Side-chain substitutions in a nanobody directed at DndE

The helices and loops of this site on DNA sulfur modification protein DndE mix nonpolar side chains with charged ones, so a binder must cover the former without stranding the latter away from water or a polar partner. All structures and binding outcomes described here are computational predictions, not measurements.

Target sequence: MSIETVRISEKAKRQLIAVKQRTGIEHWNVLCRWAFCLSLADDTLPSEATIPLDSNVEMTWRTFGGEHHEMYLALLKHRTYVEKKGTTQDSLGTQFKLHLHRGIGMLATSKDLIE

Starting nanobody: EVQLVESGGGVVQPGGSLRLSCAASGFTLSKYIMYWYRQAAGIERELIASIFSDGRTYYVDSVKGRFTISRDNSENTMYLQMNSLRAEDTGLYYCAKPNPRIPRSGGQYHFSLLVWGQGTLVTVSS

The predicted pose of the binder on its target:
């Protein structure tokens, strides 16, 4: 079971543009990795929400995860299992979308996460 | 500074037991999901167990029933009790925590998803 494509909403794209301007980080995949990690650091379940994947920001899983793409997938599978959401393709996709977008929101509102 | 220090590794015969420790400094261990990974020679690190801030624990199938993750919040230390050890459990064992920070390196991929310790070596051989 795996994720093939990473996509974000237009709202998430606007949030990441603001983060790019604040931090100087240029690459979408780096920002999305950061966002995903930030959401996983939070033990709570992300809110169920309808998230439109309506932006032009799209990348493959391998681009998202880079050298460590298998580690990111393992963490997602583990978290999805722990949260009792199952480990089907649909469950992984849904949980990744929720964690990614929660993480992007957290980046947009946080000022103390940059070294 | 955030640091993780693993200890308790060693040489043990098949069927034996070891208890690993992961001492944390620079953060409160119980506020984060924490992980145990292992790495056999020539293989990428493998996630084997996790413990959530609320105490829920999870294990991969290859260690389930043999390994137990726990923590002592007063000592800011996580543990891995390893029983019924097998030759295939040989490897370098790491604890890890999520890394919410990102380096200021604009445009370059330097982000590490996890903060790692140096690891502790477990050798299971007769």
């Amino acid at each position: 079971m795996s994720i093939e494509t990473v996509r974000i909403s237009e709202k998430a794209k606007r949030q990441l543009i603001a983060v790019k301007q604040r931090t100087g980080i240029e690459h979408w995949n780096v920002l999305c990795r950061w966002a995903f990690c930030l959401s996983l650091a939070d033990d709570t379940l992300p809110s169920e929400a309808t998230i439109p994947l309506d932006s032009n920001v799209e990348m493959t899983w391998r681009t998202f995860g880079g050298e460590h793409h298998e580690m990111y997938l393992a963490l997602l599978k583990h978290r999805t299992y722990v949260e009792k959401k199952g480990t089907t393709q649909d469950s992984l996709g849904t949980q990744f979308k929720l964690h990614l977008h929660r993480g992007i929101g957290m980046l947009a509102t946080s000022k103390d996460l940059i070294e | 500074e955030v640091q993780l220090v693993e200890s308790g590794g060693g040489v043990v015969q098949p069927g034996g037991s070891l208890r690993l420790s992961c001492a944390a400094s620079g953060f409160t261990l119980s506020k984060y999901i924490m992980y145990w990974y292992r790495q056999a020679a020539g293989i990428e690190r493998e996630l084997i167990a996790s413990i959530f801030s609320d105490g829920r624990t999870y294990y991969v199938d290859s260690v389930k029933g043999r390994f137990t993750i726990s923590r002592d919040n007063s000592e800011n230390t996580m543990y891995l009790q390893m029983n019924s050890l097998r030759a295939e459990d040989t490897g370098l064992y790491y604890c890890a925590k999520p890394n919410p920070r990102i380096p200021r390196s604009g445009g370059q991929y330097h982000f590490s998803l996890l903060v790692w310790g140096q690891g502790t070596l477990v050798t299971v051989s007769s």

Numbering is sequential along each chain, not by antibody convention. Each step is compared with the parent sequence, the best design up to that point, and mutations carry forward only where stated.

Step 1 combines Gly106→Arg, Gly107→Phe and Tyr109→Arg in CDR3, and the variant is predicted to be a compromised binder. None of the original residues touches the target consistently, and the variant cannot be placed reliably, so contacts do not explain the loss. The loop may need the flexibility of its glycines.

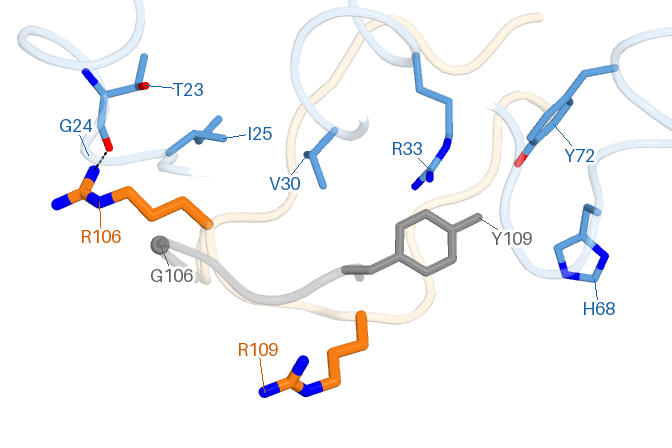
Tyr109→Arg and Gly106→Arg, with old side chains in gray, new ones in orange and target residues, including Ile25, Val30 and His68, in blue. Throughout, dashed lines are the polar contacts of just the one model drawn; the discussion ignores those that don't recur across predictions.

In step 2, the CDR2 variant Ser50→Leu is computed to bind more weakly than the parent sequence. Serine hydrogen-bonds to target His78, which a leucine side chain cannot do. Losing that bond is a plausible cause, although the variant's binding geometry is uncertain.

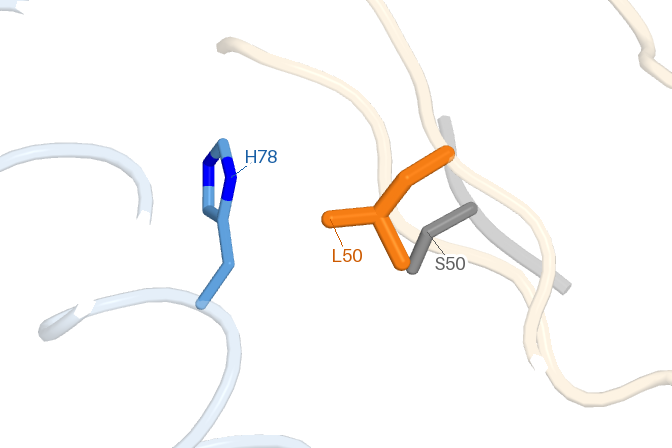
Ser50→Leu beside target His78.

Step 3 pairs Tyr35→Arg in CDR1 with Ser50→Asp and looks like a setback in the model. In the parent, Tyr35 rests on target Leu75 and Ser50 bonds to target His78; the variant has no dependable placement. Burying two charges may be costly, but their effects cannot be separated.

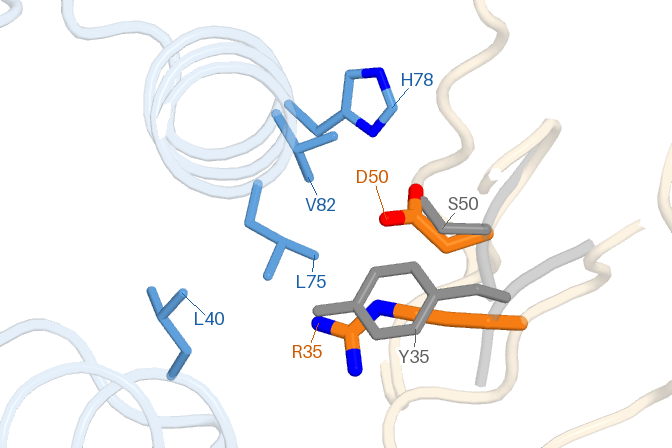
Tyr35→Arg and Ser50→Asp with target Leu40, Leu75, His78 and Val82.

With Ile102→Val and Leu113→Pro in CDR3, step 4 improves predicted recognition of the target. Val102 keeps the contact with target Trp34 and adds Ile25. Pro113 gives up target Cys37, retains Tyr72 and Leu75, and gains His68 and Met71, while binder Ser112 also reaches His68. The compact, rigid ring may seat the loop against this surface, though this step alone cannot apportion credit. Both mutations carry forward.

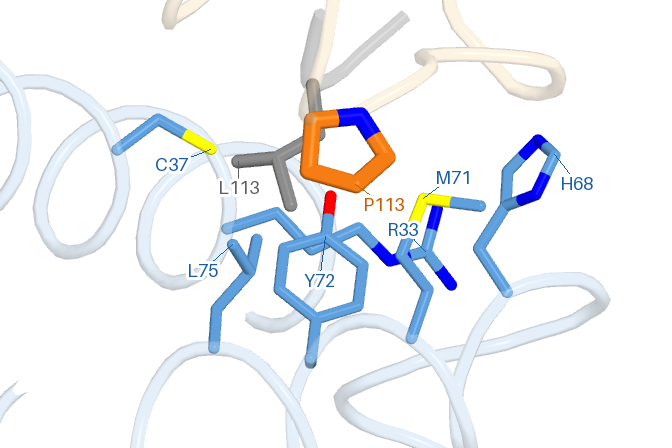
Binder Leu113→Pro among target Cys37, His68, Met71, Tyr72 and Leu75.

Step 5, Tyr109→Ile with Leu114→Glu in CDR3, is expected to loosen binding. Residue 109 shifts from target Val30 to Ile25, and residue 114 keeps target Leu75 but loses Met71. Binder Ser112 and Pro113 also leave target His68, and binder Tyr32 leaves target Ala41. A carboxylate probably suits the nonpolar patch less than leucine does, but either mutation could be responsible.

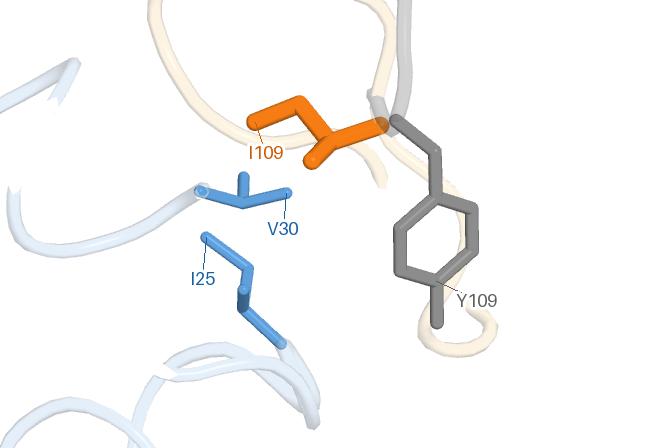
Tyr109→Ile near target Ile25 and Val30, with the old binder superimposed on the new pose.

With Ser53→Thr in CDR2, step 6 ranks about level with the parent sequence in predicted binding. Threonine still hydrogen-bonds to target Asp43 and now packs against it, but the backbone hydrogen bond disappears, as do the contacts of binder Val102 with target Ile25 and binder Ser112 with target His68. Keeping a hydroxyl may be enough here. Serine stays.

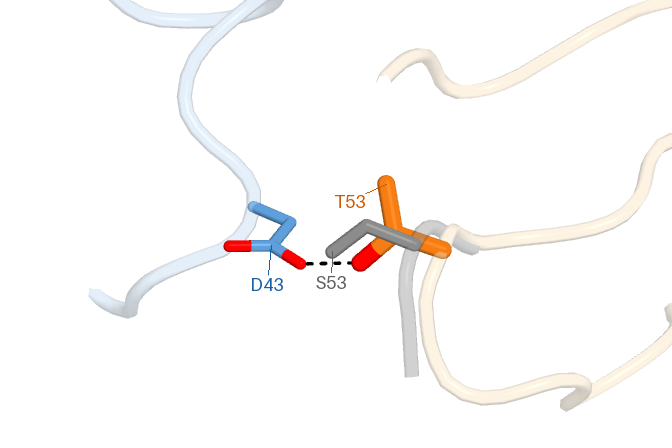
Ser53→Thr beside target Asp43.

In step 7, Pro113→Asn behaves in the model as a severely compromised binder. Proline lies against target His68, Met71, Tyr72 and Leu75, whereas the asparagine variant yields no trustworthy complex. A polar amide presumably matches this largely hydrophobic surface poorly, and it also releases proline's restraint on the backbone.

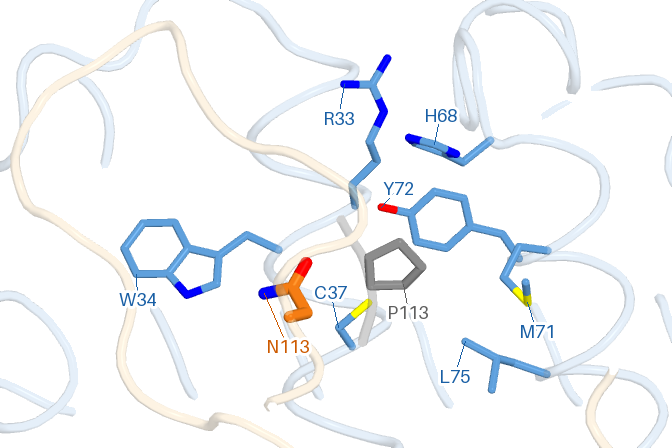
Pro113→Asn with target His68, Met71, Tyr72 and Leu75.

The Tyr58→Asp variant of step 8 is a weaker predicted binder than the parent sequence. This CDR2 tyrosine spans target His78, Tyr81 and Val82. The variant's position is unresolved, but a short, charged side chain is unlikely to cover the same stretch of helix.

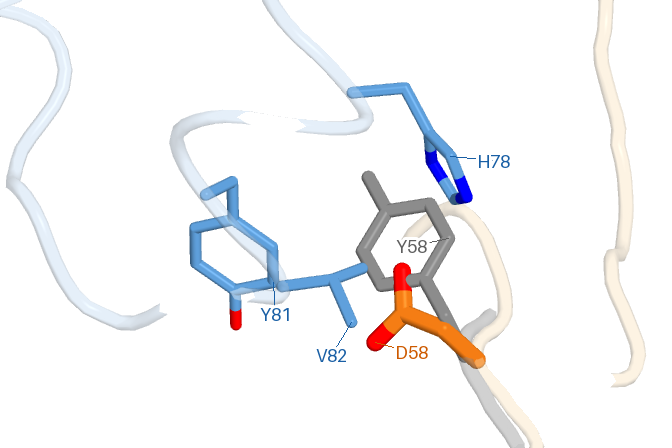
Tyr58→Asp with target His78, Tyr81 and Val82.

Step 9, Pro100→Ile in CDR3, looks like a large improvement in computed binding. Both residues form a backbone hydrogen bond to target Trp34 and touch Leu38, so the contact partners do not explain the gain. Isoleucine may fill the nonpolar space more fully or let the backbone relax. Ile100 joins the parent sequence.

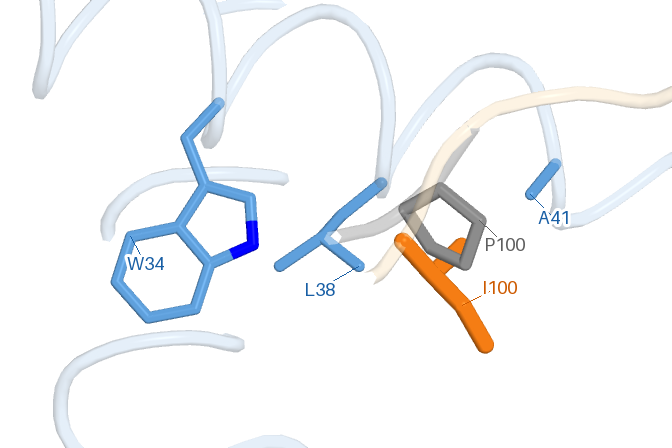
Pro100→Ile with target Trp34, Leu38 and Ala41.

Step 10 introduces Gln108→Arg, Phe111→Gly and Pro113→Ala into CDR3, and predicted recognition is far poorer. In the parent, Gln108 meets target Ile25 and Val30, Phe111 covers target Arg33, Trp34 and Cys37, and Pro113 occupies the patch around target Tyr72. No reliable complex emerges. Removing both rings probably sacrifices much packing, although no single mutation can be blamed.

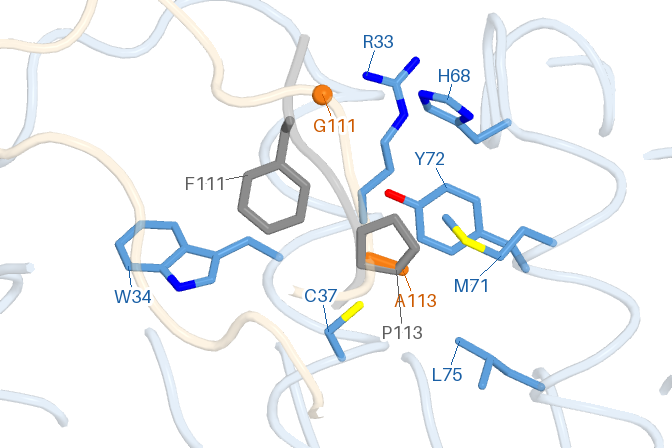
Pro113→Ala and Phe111→Gly with target Arg33, Trp34, Cys37, Met71 and Tyr72.

In step 11, the reversion Val102→Ile is expected to leave binding about as tight. Isoleucine keeps the contacts with target Ile25 and Trp34 and adds backbone-to-backbone hydrogen bonds with the target's Leu113 and Glu115, without evident benefit. This suggests that proline supplied the gain in step 4, although the loop has since acquired Ile100. Valine stays.

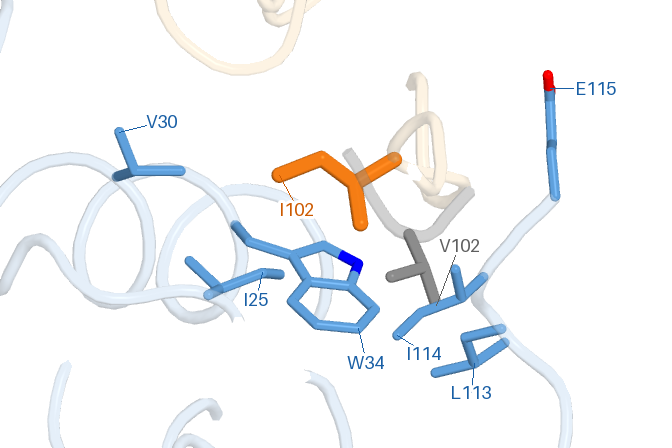
Val102→Ile with target Ile25, Trp34, Leu113 and Glu115.

With Tyr109→Phe, Pro113→Arg and Leu114→Pro, step 12 ranks far below the parent sequence in predicted binding. Phenylalanine lacks the hydroxyl of Tyr109, which now hydrogen-bonds to target His27 and rests against it. The other mutations replace residues lying on target Met71 and Leu75. The variant has no well-defined binding mode, and any of these changes could contribute.

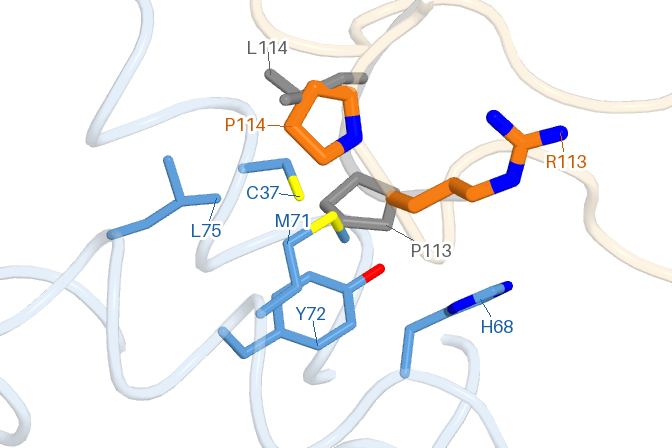
Pro113→Arg and Leu114→Pro with target His68, Met71, Tyr72 and Leu75.

In step 13, the CDR1 variant Tyr32→Asn is modelled as an improved binder. Tyrosine only grazes target Ala41 and asparagine has no persistent partner, so the contacts offer no explanation. Asn32 carries forward.

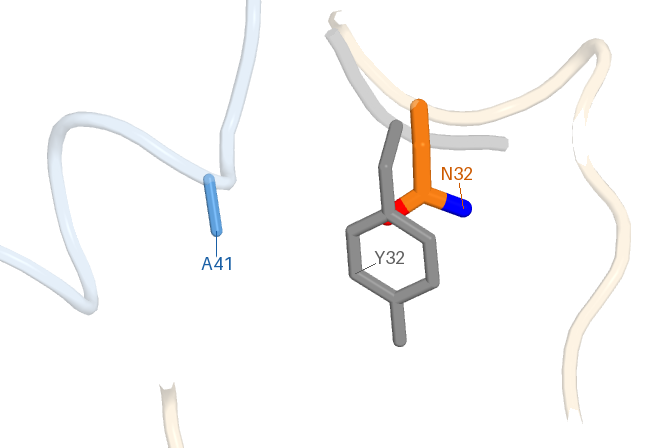
Tyr32→Asn near target Ala41.

Step 14 makes Pro98→Leu, Val102→Pro and Gln108→Glu in CDR3, giving a stronger predicted binder than the parent sequence. Where Pro98 touches only target Ala41, leucine also reaches Leu40 and Leu75. Residue 102 keeps target Trp34 but loses Ile114, and residue 108 moves from target Ile25 to Val30. Leucine's wider hydrophobic reach is a plausible contributor, but it is not tested alone. All three mutations carry forward.

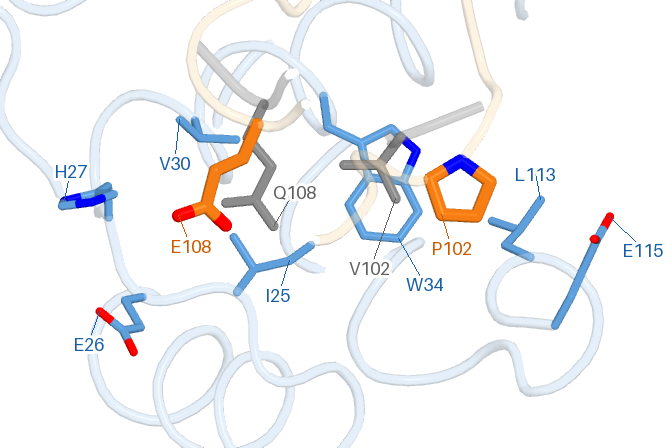
Val102→Pro and Gln108→Glu with target Ile25, Val30 and Trp34.

Step 15, Tyr35→Arg with Pro113→Met, looks like a large setback in the model. Tyr35 contacts target Leu75 and Pro113 contacts target His68, Met71 and Tyr72, while their replacements cannot be located with confidence. Charge beside a leucine and a less restrained loop may both be unfavorable.

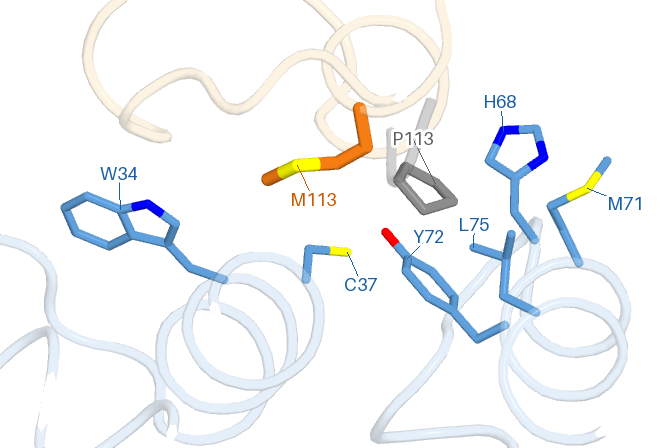
Pro113→Met with target His68, Met71, Tyr72 and Leu75.

In the Ser50→Tyr variant of step 16, predicted recognition is poorer. Tyrosine still touches target His78 and adds Val82, but loses serine's hydrogen bond. Binder Asp54 and His110 gain backbone hydrogen bonds to target Asp43 and His68, respectively, while binder Leu98 leaves target Leu75. Together with the leucine and aspartate variants, this suggests that position 50 suits a small, neutral hydrogen-bonding residue.

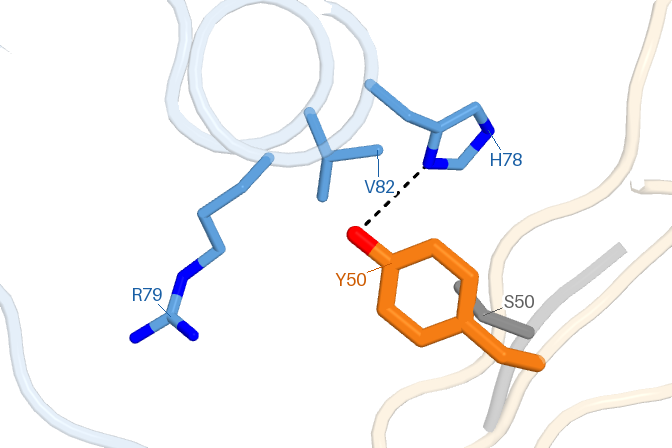
Ser50→Tyr with target His78, Arg79 and Val82.

In step 17, Pro113→Tyr is expected to leave the nanobody binding less tightly. Tyrosine keeps target Tyr72 and gains Cys37 but loses His68 and Met71. Although binder Tyr58 gains target Tyr81, binder Phe111 separates from target Arg33 and Trp34, and binder Leu98 from target Leu75. The larger ring appears to displace neighboring parts of CDR3.

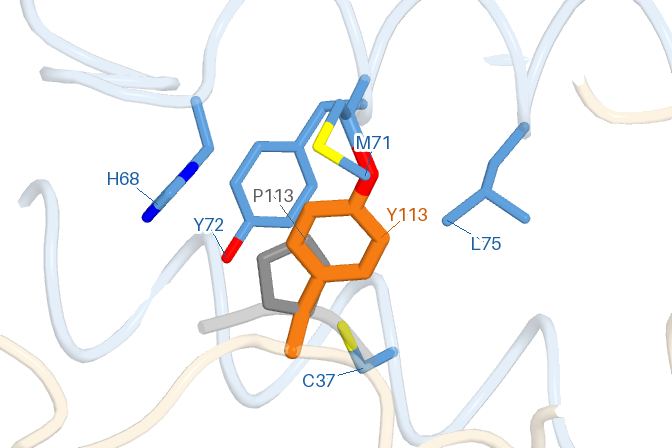
Pro113→Tyr with target Cys37, His68, Met71 and Tyr72.

The best design overall is that of step 14, which ranks far above the start in predicted binding and has a confidently modelled interface. Relative to the start, it carries Tyr32→Asn, Pro98→Leu, Pro100→Ile, Ile102→Pro, Gln108→Glu and Leu113→Pro.

Final nanobody: EVQLVESGGGVVQPGGSLRLSCAASGFTLSKNIMYWYRQAAGIERELIASIFSDGRTYYVDSVKGRFTISRDNSENTMYLQMNSLRAEDTGLYYCAKLNIRPPRSGGEYHFSPLVWGQGTLVTVSS

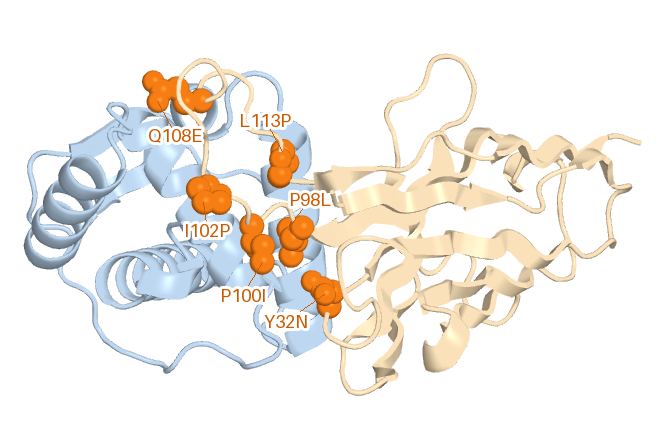
The final complex, with the target in pale blue, the binder in pale orange and side chains that differ from the start as orange spheres.

The predictions favor a binder whose CDR3 lays nonpolar side chains across the target helices: Leu98 on Leu40, Ala41 and Leu75, Ile100 on Leu38, Pro102 and Phe111 around Trp34, and Pro113 and Leu114 around Met71. Single mutations support isoleucine at 100 and compact, rigid proline at 113 most directly. The support for binder Tyr35, Leu98, Pro102, Phe111 and Leu114 comes from combined changes. In CDR2, the predictions favor a small hydroxyl at position 50 for target His78, serine or threonine at 53 for target Asp43, and tyrosine over aspartate at 58, beside target Val82. Position 32 in CDR1 needs no aromatic ring. The predictions disfavor bulk at 50, polar or large residues at 113 and, less certainly, new charges facing target Met71 and Leu75.